The surface this nanobody covers is a helix and a neighbouring beta strand on the small subunit of acetolactate synthase from Alteromonadaceae, together with the start of the target's chain. Every structure and binding effect described here comes from a computer model and its assessment of the interface, and none is measured.

Target sequence: MQYQIELHLNNQPAALERVLQVVRYRQFQLEALQMQPQGQDKLTVQLKVSGQQSINILTSQLNKLYDLARLTIQHELPLQATA

Starting nanobody: DVQLVESGGGLVQAGGSLRVSCAASGRTELILTSGWFRQAPGKEREFVAAIDRYGRSTYYADSVKGRFTISRDSAKNTVYLQMNSLKPEDTAVYYCAASNTIRRGPRDRESDYDYWGQGTQVTVSS

In silico complex, binder last:
């Protein structure tokens, strides 16, 4: 099952590494990664991940990160539909 | 795809209690925030309460704070609204709502929610 996850993070330098560590530690495969700086100390990250474990294991652990301000999840389809 | 179905509405006397439930089905792993709204006849729909998926943050409208409690049973994919000390002005259709986003801060606008139930009627008689 594939999911797209959008994260809004504070404190850019260490924040991205912590996110990627969680993805790998929980044995999700990272299929795509895009990041965009938002001002001086904020970061938007888009992840596409796949795995056999419940996605809630991943989102629960991501939600515990001090750097996380917002998490949005969508399965296999883009957040914006072409309808 | 996520479907939400409310239940537990009915007629109750002022001062009484009632619990409404919202059962989620479909791709429930996409639900990160759940909420309750209500609409009385002739009024705009208003926010009542919200809870995140992990139960760490709850928010209440001032008009219900101290009387209503939102809670979640993750094993059943069900969100509850326990309504105590009910008043006639609580009479409304109560709607369950859900979002695929979790963030810090209140989730008290209709635009914050992506999925909606059909509503359940709560009537409080004096």
């Amino acid at each position: 099952m594939q999911y797209q996850i959008e994260l809004h993070l504070n404190n850019q330098p260490a924040a991205l590494e912590r996110v990627l560590q969680v993805v790998r530690y929980r044995q999700f495969q990272l299929e795509a990664l895009q990041m965009q700086p938002q001002g001086q100390d904020k970061l938007t990250v888009q992840l596409k991940v796949s795995g056999q474990q419940s996605i809630n294991i991943l989102t629960s652990q991501l939600n515990k990160l001090y750097d996380l301000a917002r998490l949005t999840i969508q399965h296999e389809l883009p957040l914006q539909a072409t309808a | 795809d996520v479907q939400l179905v409310e239940s537990g509405g009915g007629l109750v006397q002022a001062g009484g209690s009632l619990r409404v439930s919202c059962a989620a089905s479909g791709r429930t792993e996409l639900i990160l925030t759940s909420g309750w709204f209500r609409q009385a006849p002739g009024k705009e729909r208003e926010f009542v309460a919200a809870i995140d998926r992990y139960g760490r943050s709850t928010y209440y409208a001032d008009s219900v704070k101290g009387r209503f409690t939102i809670s979640r049973d993750s094993a059943k994919n069900t969100v509850y609204l326990q309504m105590n000390s009910l008043k006639p002005e609580d009479t409304a259709v109560y709607y369950c709502a859900a979002s695929n986003t979790i963030r810090r801060g209140p989730r008290d606008r209709e635009s914050d929610y992506d999925y909606w139930g059909q509503g359940t009627q709560v009537t409080v008689s004096s």

Numbering is sequential along each chain, with no antibody scheme applied. Of the binder's loops, CDR1 sits by target Y3 and H75, CDR2 faces the helix around T59, and CDR3 follows the strand from A69 to I73. Each candidate is made from, and compared with, the best design so far, called the reference.

## Candidate 1: CDR1 and CDR3

Mutating R to G at position 27, E to G at position 29 and T to Y at position 101 has a strongly negative predicted effect. In the reference, binder R27 and E29 hydrogen bond to target Y3, and binder T101 to target T72. Glycine has no side chain to offer and tyrosine is much bulkier than threonine, but the candidate cannot be placed reliably, so the cause stays open.

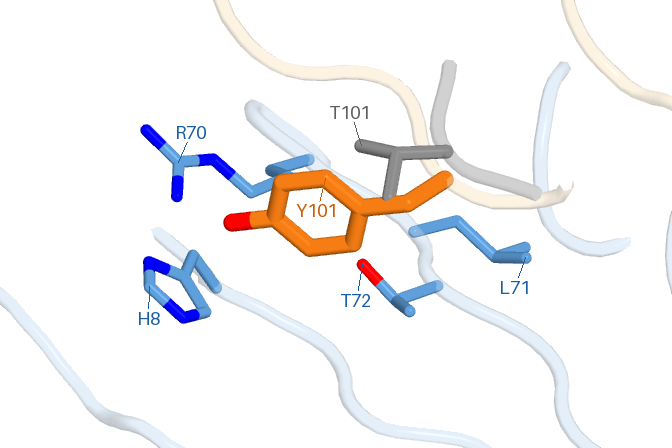
T to Y at position 101, overlaid on the reference pose, with the old side chain gray, the new one orange and target H8, R70, L71 and T72 blue. The close-ups each come from a single predicted structure, whose polar contacts are dashed; the text follows the consensus of the predictions, so the two can differ.

## Candidate 2: position 99

For S to A at position 99, the predicted effect is neutral. Neither residue makes lasting contact with the target, so the hydroxyl appears dispensable. The reference keeps serine.

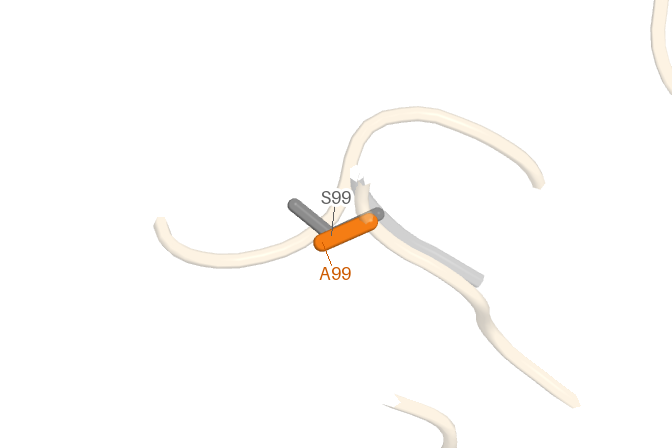
S to A at position 99, with no target residue near enough to show.

## Candidate 3: CDR1 and CDR2

E to D at position 29, L to M at position 32 and R to A at position 53 give a strongly negative prediction. The original residues touch target Y3 and I55, I73, and N56, respectively. A shorter aspartate might fall short of target Y3, though no dependable complex emerges to check this against.

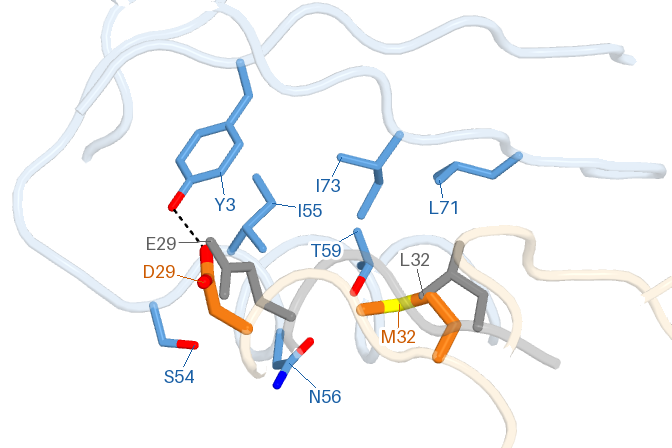
E to D at position 29 and L to M at position 32, near target Y3, I55 and I73.

## Candidate 4: position 54

Changing Y to F at position 54 is neutral in the prediction. The hydrogen bond to target T59 goes, but the ring still lies on T59 and S60, touching N56 in place of N63. Ring packing seems sufficient on this helix. The reference is unchanged.

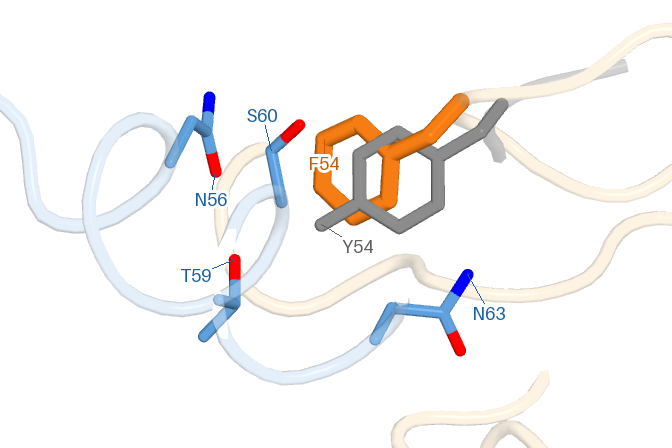
Y to F at position 54, beside target N56, T59, S60 and N63.

## Candidate 5: CDR2 and CDR3

With R to A at position 53, Y to F at position 54 and D to T at position 108, the predicted effect is positive. Binder A53 gives up the hydrogen bond to target N56, binder F54 rests on target T59, S60 and N63, and position 108 has no stable contact before or after. These contacts do not explain the gain, and F54 alone is neutral. All three mutations enter the reference.

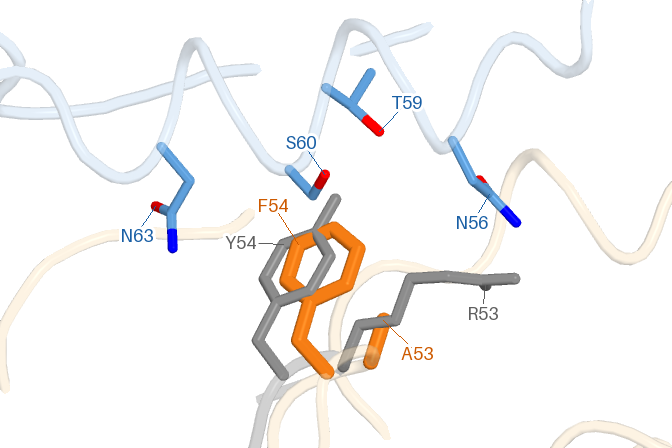
Y to F at position 54 and R to A at position 53, with target N56, T59, S60 and N63.

## Candidate 6: position 104

R to L at position 104 produces a large negative predicted effect. In the current reference, the arginine hydrogen bonds to the backbone of target L65. Leucine's side chain cannot do that, which may be why the model finds no convincing placement.

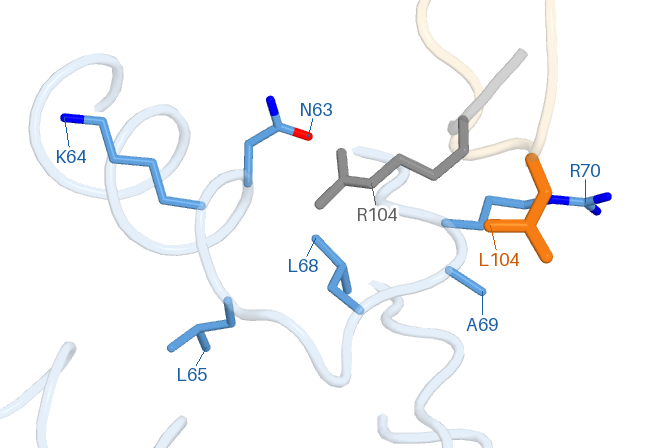
R to L at position 104, overlaid on the reference pose near target N63, L65, L68 and A69.

## Candidate 7: positions 54 and 102

Pairing F to W at position 54 with I to L at position 102 is predicted to be strongly negative. Both original residues lean on target N63, and binder I102 shares a backbone hydrogen bond with target L71. A larger ring or altered branching could crowd this area, but the new arrangement is too uncertain to tell.

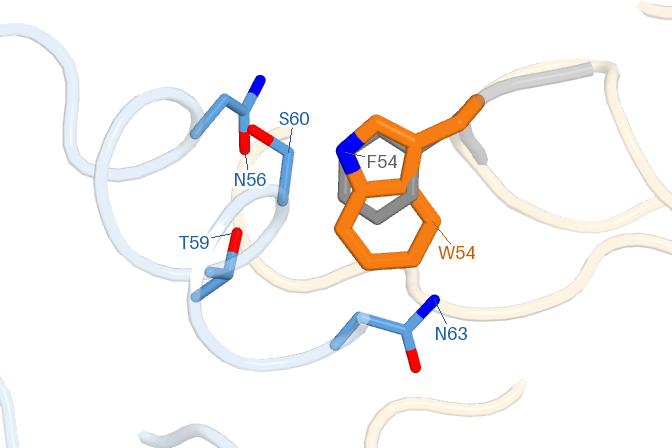
F to W at position 54, overlaid on the reference pose by target N56, T59, S60 and N63.

## Candidate 8: positions 103 and 110

R to Q at position 103 and E to T at position 110 have a positive predicted effect, and both are kept. Glutamine lies against target R70 as arginine did, plausibly with less charge repulsion. Position 110 has no persistent contact, though its contribution cannot be separated. Binder R107 now sits near target R70, again pairing positive charges.

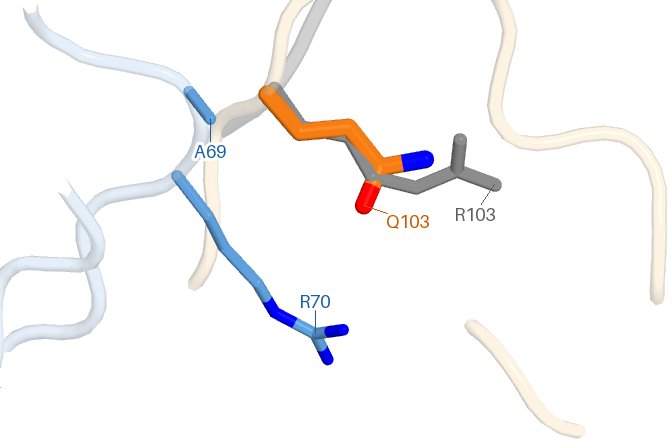
R to Q at position 103, next to target A69 and R70.

## Candidate 9: position 107

The prediction for R to M at position 107 is positive, making this the reference. Methionine forms no regular target contact, so the benefit probably comes from removing the positive charge beside target R70. The gain comes despite binder N100 losing a hydrogen bond to the backbone of target I73.

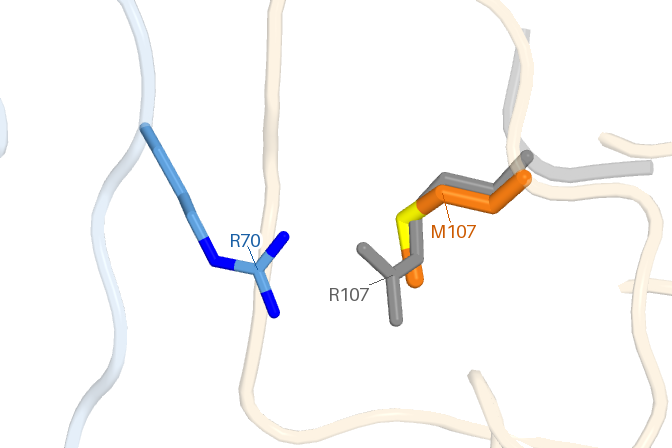
R to M at position 107, with target R70.

## Candidate 10: position 30

L to I at position 30 leaves predicted binding about level, and leucine stays. Isoleucine holds on to target I73 and H75 but misses Y3 and Q74. Binder R27 loses its hydrogen bond to target Y3 while binder N100 regains its bond to target I73, so the changes may offset each other.

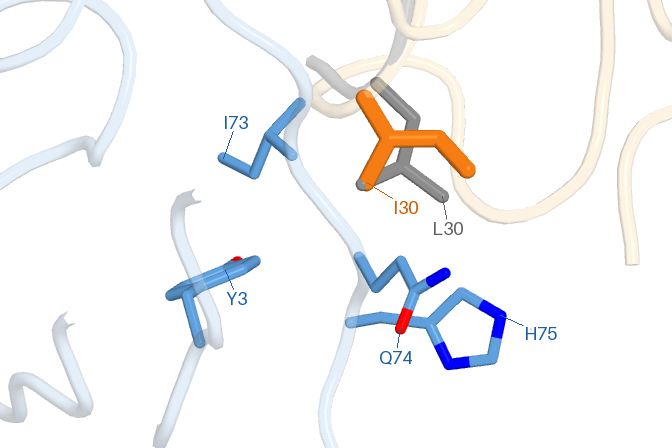
L to I at position 30, among target Y3, I73, Q74 and H75.

## Candidate 11: position 104

Mutating R to F at position 104 has a negative predicted effect. The backbone pairing with target A69 survives, but the packing against A69 and the hydrogen bond to the target's L68 backbone disappear. As with leucine, a hydrophobic side chain seems poorly suited to these polar backbone groups.

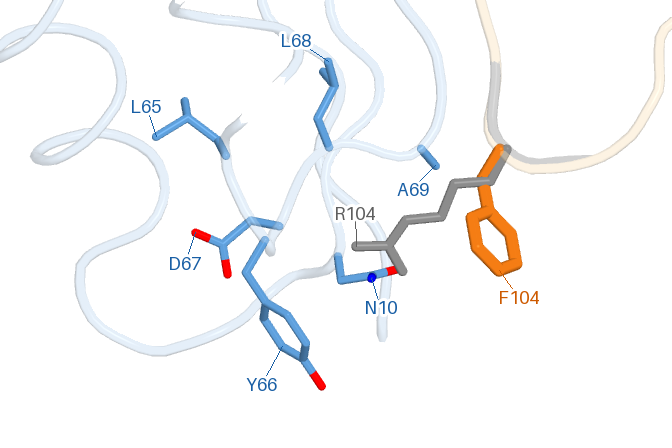
R to F at position 104, near target L65, Y66, D67, L68 and A69.

## Candidate 12: position 32

For L to R at position 32, the predicted effect is strongly negative. Leucine simply rests on target I73, whereas arginine also reaches L71 and hydrogen bonds to N56 and T59. However, binder R27 and E29 both lose their bonds to target Y3. Accommodating a long, charged side chain may pull CDR1 out of position.

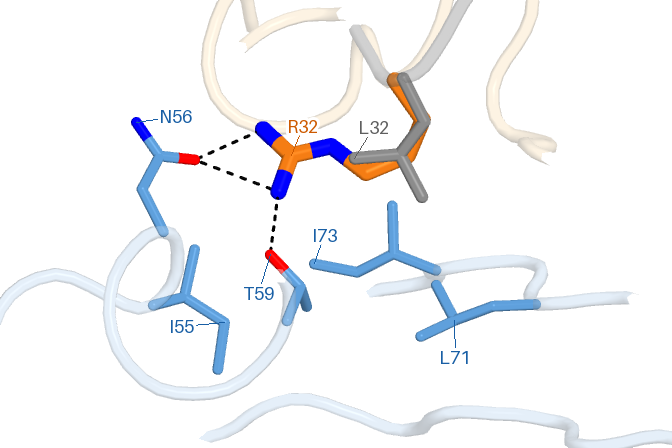
L to R at position 32, with target N56, T59, L71 and I73.

## Candidate 13: positions 30, 32 and 102

Together, L to I at position 30, L to V at position 32 and I to N at position 102 have a large negative predicted effect. Binder I30 and R27 lose target Y3, and the shorter V32 only grazes target L71 and I73. Binder N102 keeps the backbone pairing but trades packing on target N63 for a hydrogen bond. Reduced hydrophobic contact is a plausible shared cause.

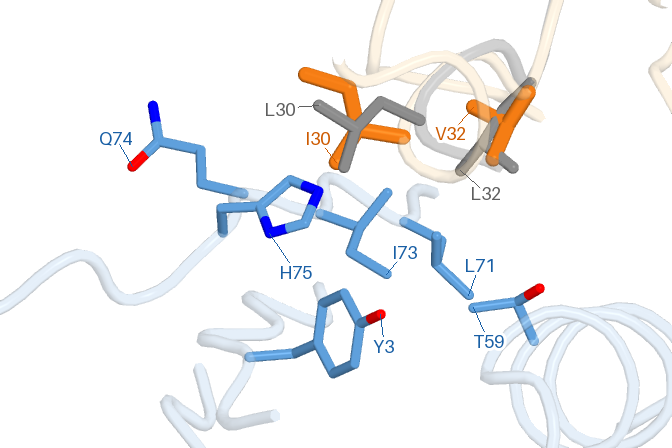
L to I at position 30 and L to V at position 32, near target Y3, L71, I73 and H75.

## Candidate 14: positions 27, 29 and 101

R to Y at position 27, E to Q at position 29 and T to E at position 101 yield a sharply negative prediction. These replace the side chains that hydrogen bond to target Y3 and T72. Without a trustworthy modelled complex, it is unclear which change matters most.

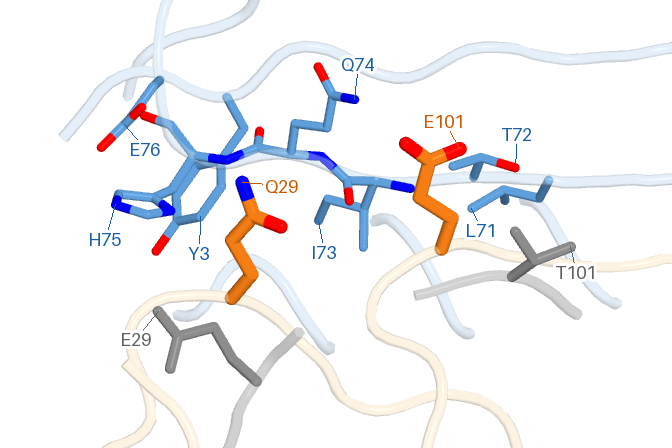
T to E at position 101 and E to Q at position 29, overlaid on the reference pose by target Y3, T72, I73 and H75.

## Candidate 15: positions 29 and 56

The predicted effect of E to Q at position 29 with R to Q at position 56 is neutral, and neither is adopted. Binder Q29 preserves the hydrogen bond to target Y3 and the packing on Y3 and I55. Binder Q56 removes a like charge beside target K64 but gives up most of that contact, perhaps an even trade. Binder R27 also lets go of target M1 and Y3.

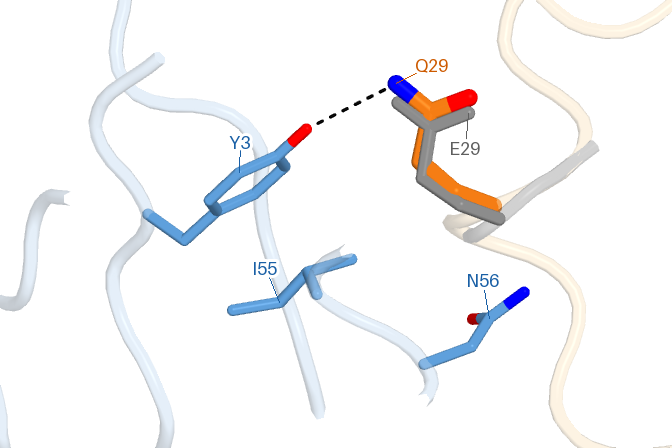
E to Q at position 29, beside target Y3, I55 and N56.

## Candidate 16: position 29

E to M at position 29 is strongly negative in the prediction. Methionine still touches target I55 but loses Y3, and binder R27 and N100 shed contacts too. Since R27 suffers the same losses in the neutral candidate 15, the link from position 29 to target Y3 looks the more important one.

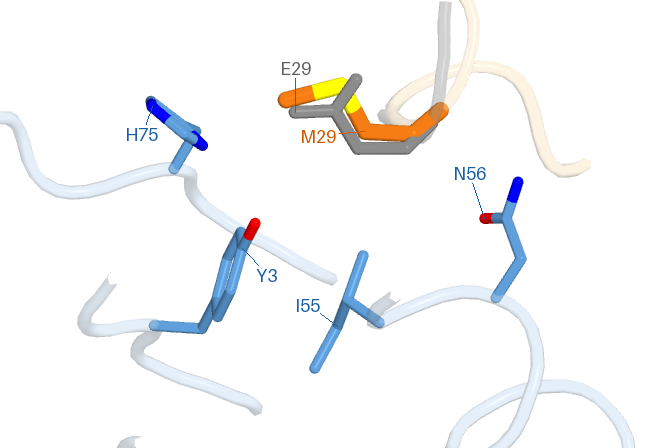
E to M at position 29, with target Y3, I55, N56 and H75.

## Candidate 17: positions 30 and 102

Combining L to V at position 30 with I to L at position 102 gives a negative predicted effect. Binder V30 no longer reaches target Y3 or Q74, while binder L102 keeps isoleucine's contacts. The neutral candidate 10 shows the same pattern, so contacts alone do not explain the drop.

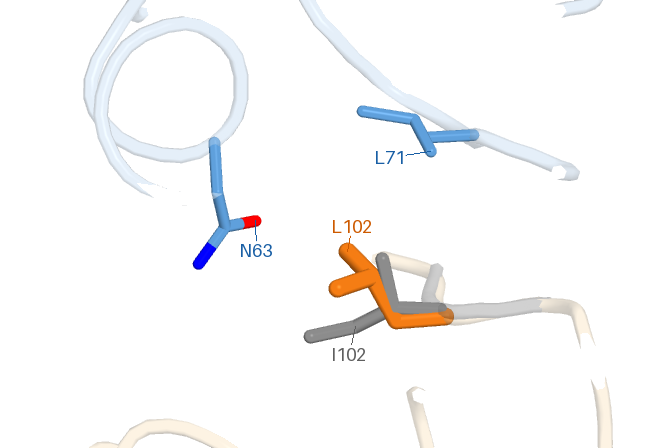
I to L at position 102, next to target N63 and L71.

## Candidate 18: positions 103 and 104

With Q to Y at position 103 and R to K at position 104, the predicted effect is negative. Tyrosine lies against target R70 without the hydrogen bond glutamine makes in the reference. Lysine keeps the backbone pairing with target A69 but stops packing there, and bonds to the backbone of Y66 instead of L68. Either mutation could be responsible.

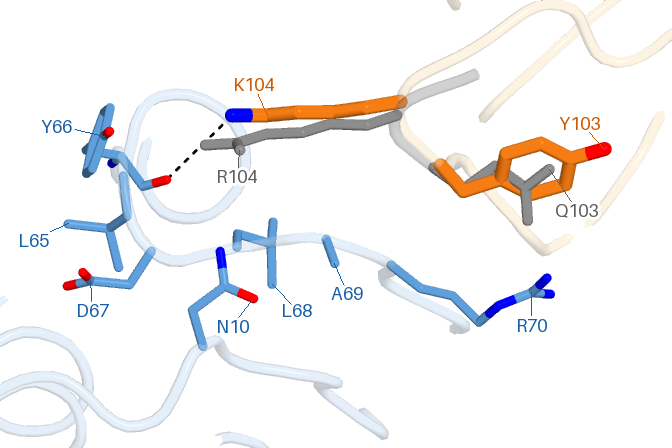
R to K at position 104 and Q to Y at position 103, near target Y66, L68, A69 and R70.

## What the predictions favor

The best design overall is candidate 9, with a strongly positive predicted effect relative to the start. It carries A53, F54, Q103, M107, T108 and T110.

Final nanobody: DVQLVESGGGLVQAGGSLRVSCAASGRTELILTSGWFRQAPGKEREFVAAIDAFGRSTYYADSVKGRFTISRDSAKNTVYLQMNSLKPEDTAVYYCAASNTIQRGPMTRTSDYDYWGQGTQVTVSS

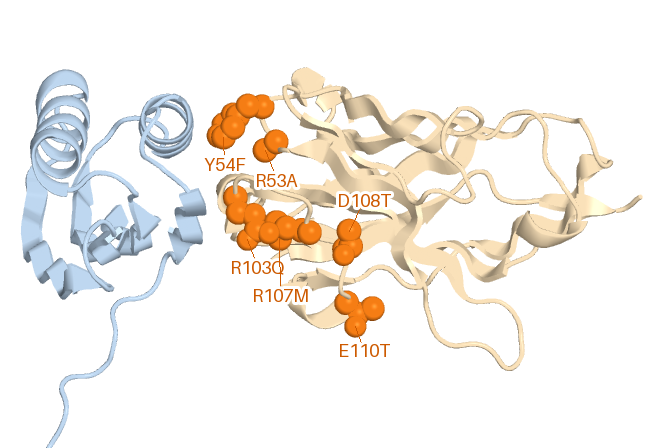
The final complex, with the target pale blue, the binder pale orange and side chains that differ from the start as orange spheres.

Along the target's strand, the predictions favor a CDR3 whose N100, I102 and R104 pair backbone to backbone with target I73, L71 and A69, while binder T101 hydrogen bonds to target T72. Arginine, which can donate hydrogen bonds to the target's loop backbone, fares best at binder position 104. Near target R70, uncharged residues are preferred, most clearly at binder position 107 and probably at 103.

Elsewhere, the modelled interface calls for a polar side chain at binder position 29 that reaches target Y3, either glutamate or apparently glutamine. It also favors leucine-sized hydrophobic residues at positions 30 and 32 over target I73, and a phenylalanine or tyrosine ring at position 54 against the helix. The changes to avoid are hydrophobic replacements at binder positions 29 and 104, arginine at position 32, and positive charge beside target R70.